# Design review: a minibinder against purine nucleoside phosphorylase

The target was purine nucleoside phosphorylase from Clostridia.

Target sequence: MMIVSACLVGVNCKYNGGNNDNDKVKEFLKDKQYIIICPEQLGGLTTPRKPSEINQAGGKEVLIGNSKVISCENKDVTENFVKGAKESLNIAKIFNCKQALLKEGSPSCGCNLIYDGTFTGKKISGMGVTAALFNENNIEVFSEKEL

Starting binder sequence: QSEEIKEALRIAEKLEKKDPEFKELAEAIREKSAYLNYAIDDGDDEEIEEAYKAFREVYEVVLEKENQ

None of these binders was made or assayed; all structures and effects on binding are computed predictions.

## 1. Glu27 to Arg and Asp41 to Ser

The first step made two swaps in the binder's second helix, Glu27 to Arg and Asp41 to Ser. Glu27 had rested against the target's like-charged Glu73, while Asp41 had formed a hydrogen bond to target Tyr115 and a salt bridge with Lys123.

The result was a far poorer predicted binder, so the starting design remained the template, the best design so far and the basis for further swaps. Arg27 only grazed Glu73. Ser41 hydrogen-bonded to Lys123 but not Tyr115, and binder Glu31 and Ala34 came away from target Pro51. Losing the carboxylate at position 41 was a plausible cause, though the two swaps could not be separated.

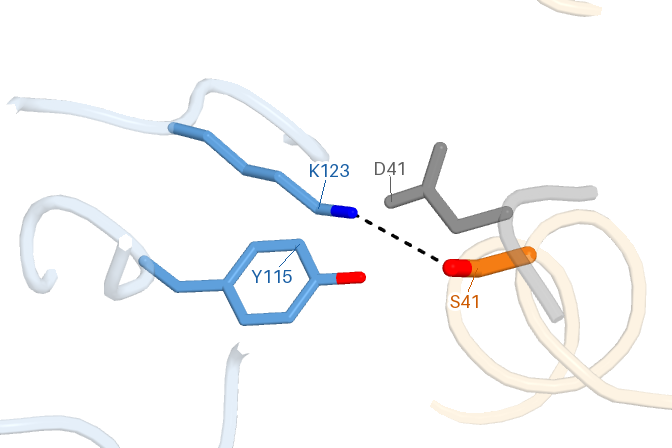
Binder Asp41 to Ser, with the old side chain in gray, the new one in orange, and target Tyr115 and Lys123 in blue. These views use one predicted model apiece and draw its polar contacts as dashes; the text follows the consensus of the predictions, so the two can differ.

## 2. Gln1 to Phe

Swapping Gln1 to Phe changed the binder's N-terminal residue, which had no lasting contact with the target. Predicted binding was about the same, and the template was kept. Phe1 found no partner either. Binder Ile5 gained a contact with target Thr120, without evident benefit.

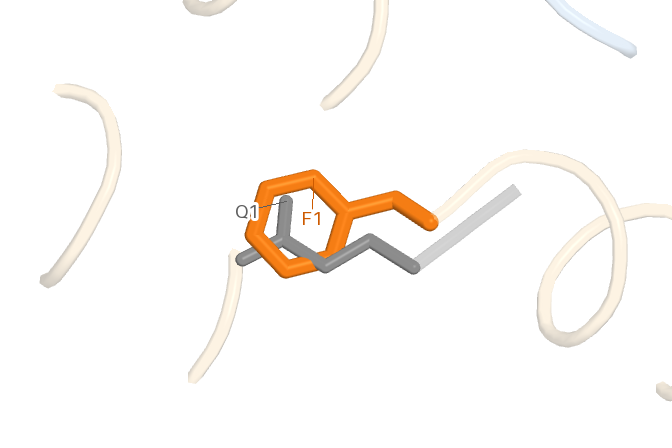
Binder Gln1 to Phe, with no target residue near enough to be drawn.

## 3. Asp41 to Val

This step swapped binder Asp41 to Val alone, replacing the side chain that linked target Tyr115 and Lys123. The variant was a much poorer predicted binder than the template and was dropped.

Val41 lay against Lys123, but its hydrocarbon side chain could supply neither the hydrogen bond nor the salt bridge. Further along the helix, binder Arg30 lost its hold on target Cys72, and binder Glu31 left target Pro51. Together with step 1, this suggested that the site needed a carboxylate, which can accept a hydrogen bond from a tyrosine while pairing with a lysine.

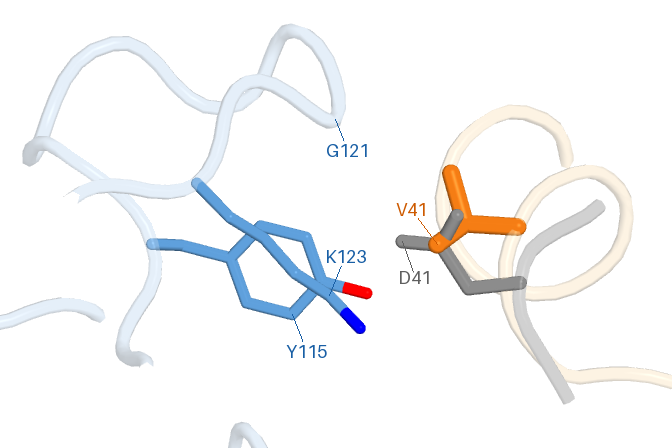
Binder Asp41 to Val, beside target Tyr115, Gly121 and Lys123.

## 4. Lys6 to Ile

In the binder's first helix, Lys6 to Ile replaced a residue with no consistent target contact. This gave a better predicted binder, which became the template.

Ile6 settled against target Thr120, a loop residue already touched by binder Leu9. The branched, nonpolar side chain probably covered the threonine's methyl group better than a flexible, charged lysine could, extending a small hydrophobic patch.

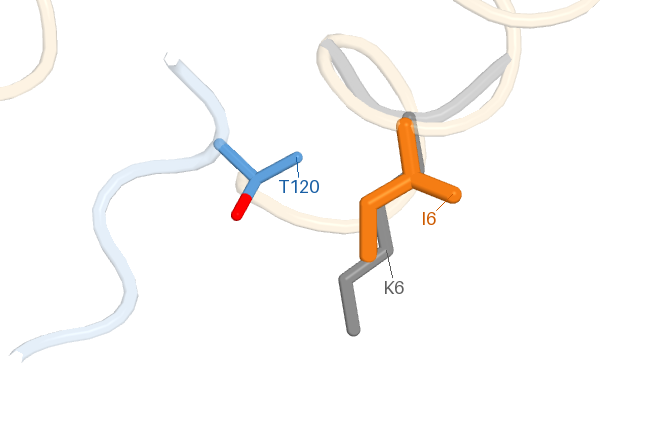
Binder Lys6 to Ile, beside target Thr120.

## 5. Glu27 to His

Binder Glu27, still lying against the negative side chain of target Glu73, was swapped to His. The design was neither a better nor a poorer predicted binder, and the template stood. His27 kept the contact with Glu73 without the like-charge pairing. That repulsion therefore seemed to cost little, perhaps because water screened it.

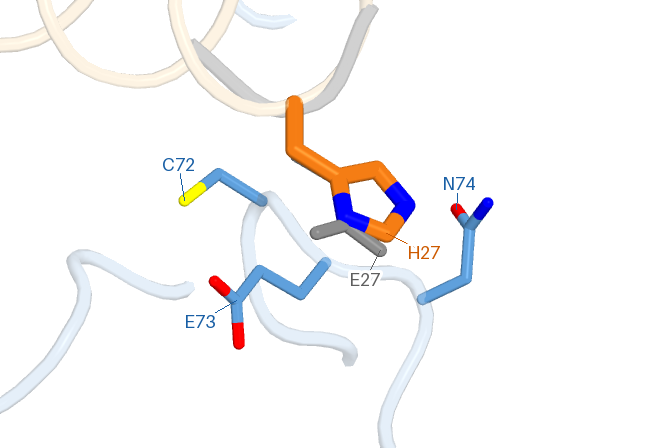
Binder Glu27 to His, with target Cys72, Glu73 and Asn74.

## 6. Glu57 to Ala

The swap of Glu57 to Ala fell in the binder's third helix, where the glutamate had not engaged the target. It left predicted binding essentially unchanged and was not carried forward. Ala57 also stayed clear of the target, consistent with a position outside the interface.

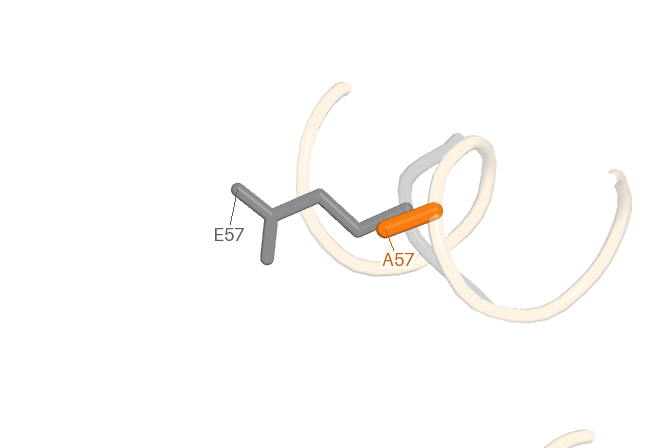
Binder Glu57 to Ala, with no target residue within drawing range.

## 7. Asn37 to Gln

Binder Asn37 to Gln lengthened an amide side chain by one methylene. The asparagine had hydrogen-bonded to the backbone of target Phe119 and rested on Gly121. A far poorer predicted binder resulted, and the template kept Asn37.

Gln37 leaned on target Thr120 and Gly121 but made no bond to the Phe119 backbone. Since the functional group was the same, the likely problem was length: the longer side chain may not have fitted so close to the target loop.

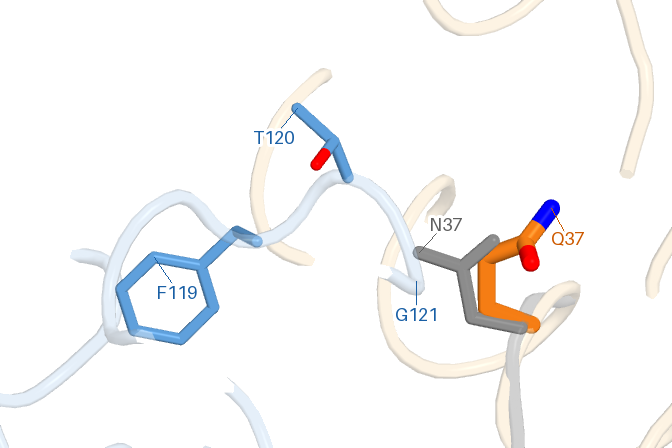
Binder Asn37 to Gln, next to target Phe119, Thr120 and Gly121.

## 8. Arg30 to Glu and Tyr35 to Ile

Two binder swaps came together, Arg30 to Glu and Tyr35 to Ile. Arg30 had lain along target Cys72 and hydrogen-bonded to its backbone, while Tyr35 touched target Tyr15 and Pro51 in this template. The pair made a poorer predicted binder and was set aside.

Glu30 contacted target Phe119 instead of Cys72, and Ile35 retained only Tyr15. Binder Asn37 gained a hydrogen bond to the target's Thr120 backbone, but binder Ile6 lost Thr120 and binder Glu27 moved off target Glu73. Glutamate cannot replace arginine as a donor to a backbone carbonyl, which may have explained the decline, although this step isolated neither swap.

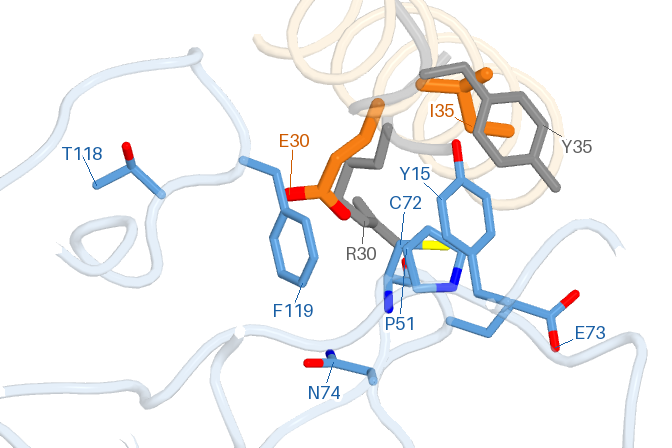
Binder Arg30 to Glu and Tyr35 to Ile, among target residues including Tyr15, Pro51, Cys72 and Phe119.

## 9. Leu9 to Val

Leu9 to Val shortened a binder side chain that sat against target Thr120. The variant was a better predicted binder and took over as the template, with Ile6 retained.

Val9 still touched Thr120, and the differences appeared in the second helix. Binder Arg30 reached target Phe119, binder Asn37 met target Tyr115, and binder Asp41 gained a backbone hydrogen bond with target Lys145. Meanwhile, hydrogen bonds disappeared between Asn37 and the Phe119 backbone and between binder Tyr38 and target Glu53. The smaller residue may have let the helices seat differently. The Asn37 bond was apparently dispensable here, so its loss alone probably did not explain step 7.

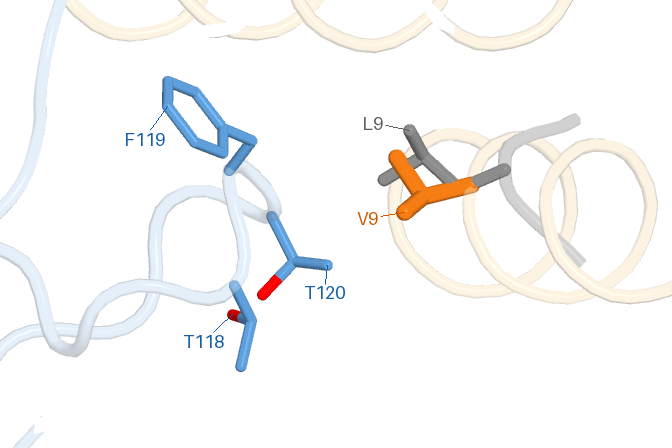
Binder Leu9 to Val, near target Thr118, Phe119 and Thr120.

## 10. Arg30 to Ala

The next swap was binder Arg30 to Ala. The arginine had been touching target Cys72 and Phe119 and donating a hydrogen bond to the Cys72 backbone. With alanine, the design was a much poorer predicted binder, so Arg30 stayed.

Ala30 remained in contact with both residues but could not form the hydrogen bond. Binder Asn37 also slipped off target Tyr115, while binder Tyr38 regained its bond to target Glu53. As in step 8, the likeliest reading was that position 30 needed a long donor able to reach the target backbone.

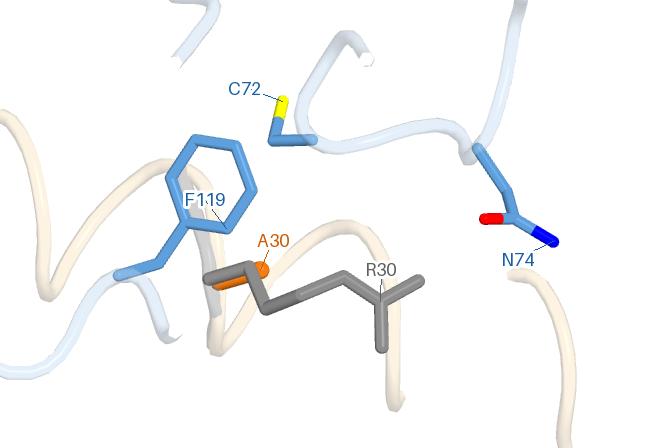
Binder Arg30 to Ala, with target Cys72, Asn74 and Phe119.

## 11. Glu27 to Ser and Tyr38 to His

This step combined Glu27 to Ser with Tyr38 to His. Binder Glu27 had been next to target Glu73, and binder Tyr38 had nestled among target Tyr15, Pro51 and Tyr115. Together the swaps produced a better predicted binder, and both entered the template.

Ser27 touched Glu73 without repelling it. His38 gave up Pro51, stayed against both tyrosines and added a hydrogen bond to Tyr15. Elsewhere, binder Tyr35 picked up target Asn16, and binder Glu31 lost its packing against target Lys50 while keeping the salt bridge. A smaller, polar ring may have suited the site by the tyrosines. Removing the charge at position 27 had done little in step 5, but neither of these swaps was tried alone, so the credit remained shared.

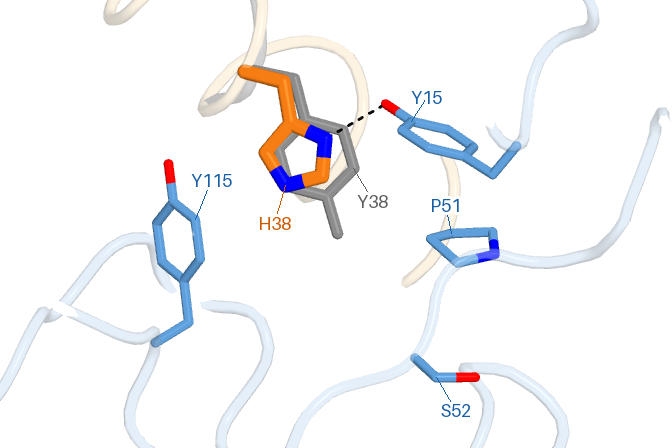
Binder Tyr38 to His, with target Tyr15, Pro51, Ser52 and Tyr115.

## 12. Tyr35 to Ile

Binder Tyr35 to Ile was now made by itself, replacing a ring that touched target Tyr15, Asn16 and Pro51. It yielded a comparable predicted binder, and the template did not change.

Ile35 contacted only Tyr15, and binder Ile6 gained a contact with target Lys122. The ring's wider reach thus seemed to add little. This also pointed to Arg30 to Glu as the costly swap in step 8, though the template had changed since then.

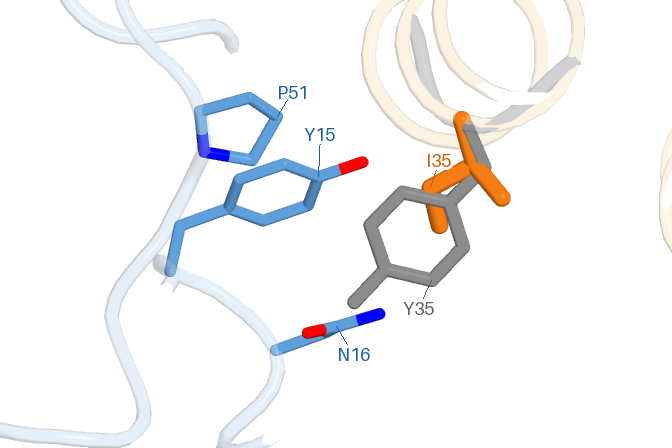
Binder Tyr35 to Ile, facing target Tyr15, Asn16 and Pro51.

## 13. Ser33 to Lys and Tyr35 to Thr

Ser33 to Lys was paired with Tyr35 to Thr. In the template, binder Ser33 hydrogen-bonded to the backbone of target Phe119, and binder Tyr35 lay across target Tyr15, Asn16 and Pro51. This design was a far poorer predicted binder, and neither swap was kept.

Lys33 rested on target Thr120 and bonded to that residue's backbone instead. Thr35 formed a hydrogen bond to Tyr15, while binder His38 lost its own bond to that tyrosine. The lysine might have crowded the target loop, or the threonine might have drawn Tyr15 away from His38; the contacts did not settle which.

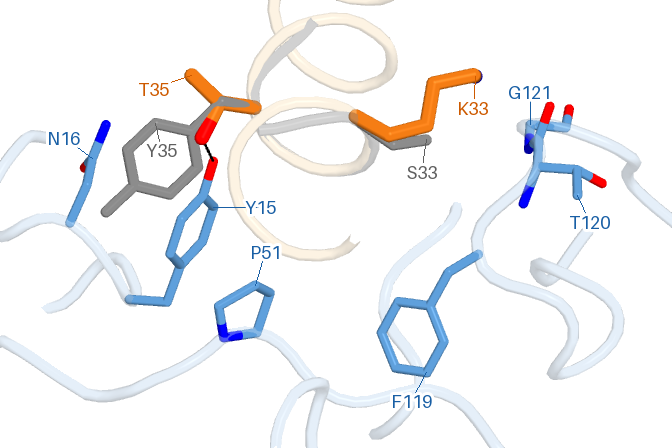
Binder Ser33 to Lys and Tyr35 to Thr, with target residues including Tyr15, Pro51, Phe119 and Thr120.

## 14. Ile5 to Lys and Ser27 to Thr

The binder swaps here were Ile5 to Lys and Ser27 to Thr, at positions touching target Thr120 and Glu73, respectively. Predicted binding stayed about level with the template, which was retained.

Lys5 still met Thr120, presumably through the nonpolar part of its side chain, and Thr27 reached target Cys72 as well as Glu73. Binder Asn37 gained a backbone hydrogen bond with target Tyr115, while binder Tyr35 lost target Asn16. Both swapped positions appeared tolerant, unless opposing effects had cancelled.

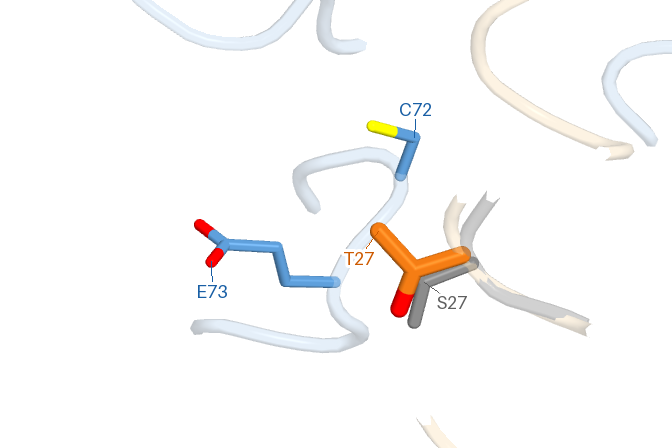
Binder Ser27 to Thr, beside target Cys72 and Glu73.

## 15. Ser33 to Ala and Tyr35 to Met

Binder Ser33 to Ala and Tyr35 to Met replaced the serine bonded to the target's Phe119 backbone and the ring touching target Tyr15, Asn16 and Pro51. The outcome was an equivalent predicted binder, and the template stayed in place.

Ala33 only brushed Phe119, and Met35 lay against Tyr15. Binder Glu31 regained its packing with target Lys50, while binder Asn37 parted from target Tyr115. Neither the serine's bond nor the aromatic ring looked essential, suggesting that step 13 had suffered more from what it introduced than from what it removed.

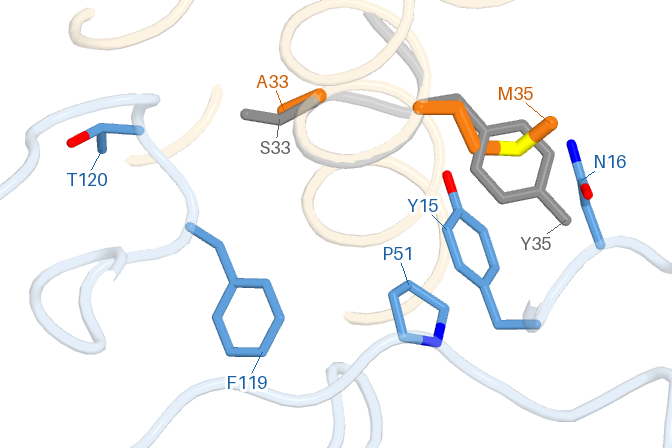
Binder Ser33 to Ala and Tyr35 to Met, with target Tyr15, Asn16, Pro51, Phe119 and Thr120.

## 16. Tyr35 to Trp

Tyr35 to Trp enlarged the binder ring that lay against target Tyr15, Asn16 and Pro51. As a predicted binder, the variant roughly matched the template and was not adopted.

Trp35 made only glancing contact with Tyr15 and Asn16. Binder Asp42 lost its salt bridge with target Lys145, and one formed between binder Glu47 and target Lys14. Those changes may have offset each other, and the extra bulk brought no closer fit.

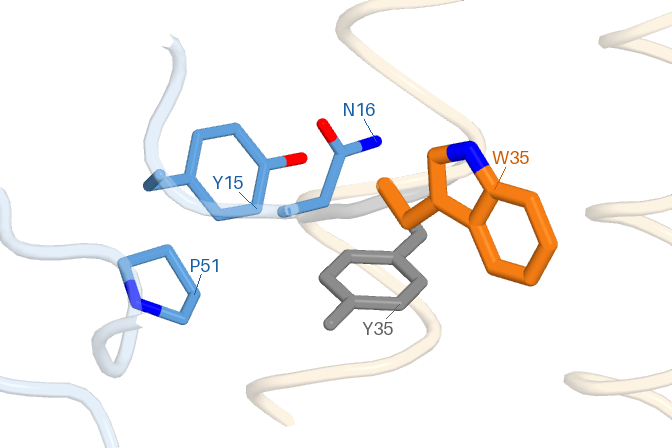
Binder Tyr35 to Trp, near target Tyr15, Asn16 and Pro51.

## 17. Lys23 to Thr

Lys23 to Thr altered a residue in the binder's second helix that had no stable partner on the target. The swap made no appreciable difference to predicted binding and was left out. Thr23 formed no lasting contact either, probably because it lay just beyond the interface.

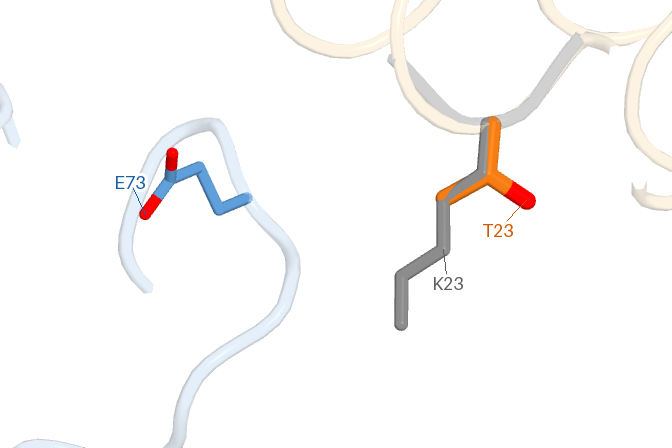
Binder Lys23 to Thr, with target Glu73.

## The best design and what the predictions favored

The best design was the template from step 11, carrying Lys6 to Ile, Leu9 to Val, Glu27 to Ser and Tyr38 to His. It was a far better predicted binder than the starting design, and its interface was modelled with confidence.

Final binder sequence: QSEEIIEAVRIAEKLEKKDPEFKELASAIREKSAYLNHAIDDGDDEEIEEAYKAFREVYEVVLEKENQ

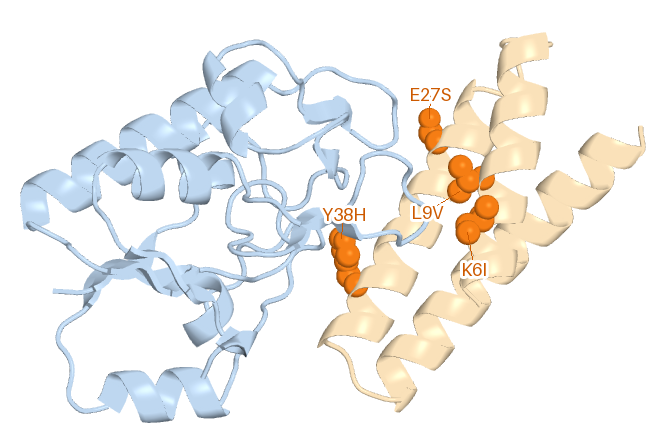
The whole final complex, with the target in pale blue, the binder in pale orange and the side chains that differ from the start as orange spheres.

The predictions favored a second helix with well-placed polar groups. The clearest preferences were for binder Arg30, a long donor to the backbone of target Cys72; binder Asn37, a short amide against target Tyr115 and Gly121; and binder Asp41, a carboxylate linking target Tyr115 and Lys123. Binder His38, bonded to target Tyr15, was favored together with a small, neutral Ser27. Salt bridges from binder Glu31 to target Lys50 and from binder Asp42 to target Lys103 and Lys145 also lined the interface, as did binder Ala34 on target Pro51, but these positions were never varied.

On the binder's first helix, the predictions favored branched, nonpolar side chains around target Thr120, with Ile at position 6 and Val at position 9. Binder position 35 accepted Tyr, Ile, Trp or, alongside Ala33, Met, and swaps away from the interface gained nothing. The binder changes to avoid, as modelled, were removing the arginine at 30 or the carboxylate at 41, lengthening the amide at 37, and combining Lys33 with Thr35.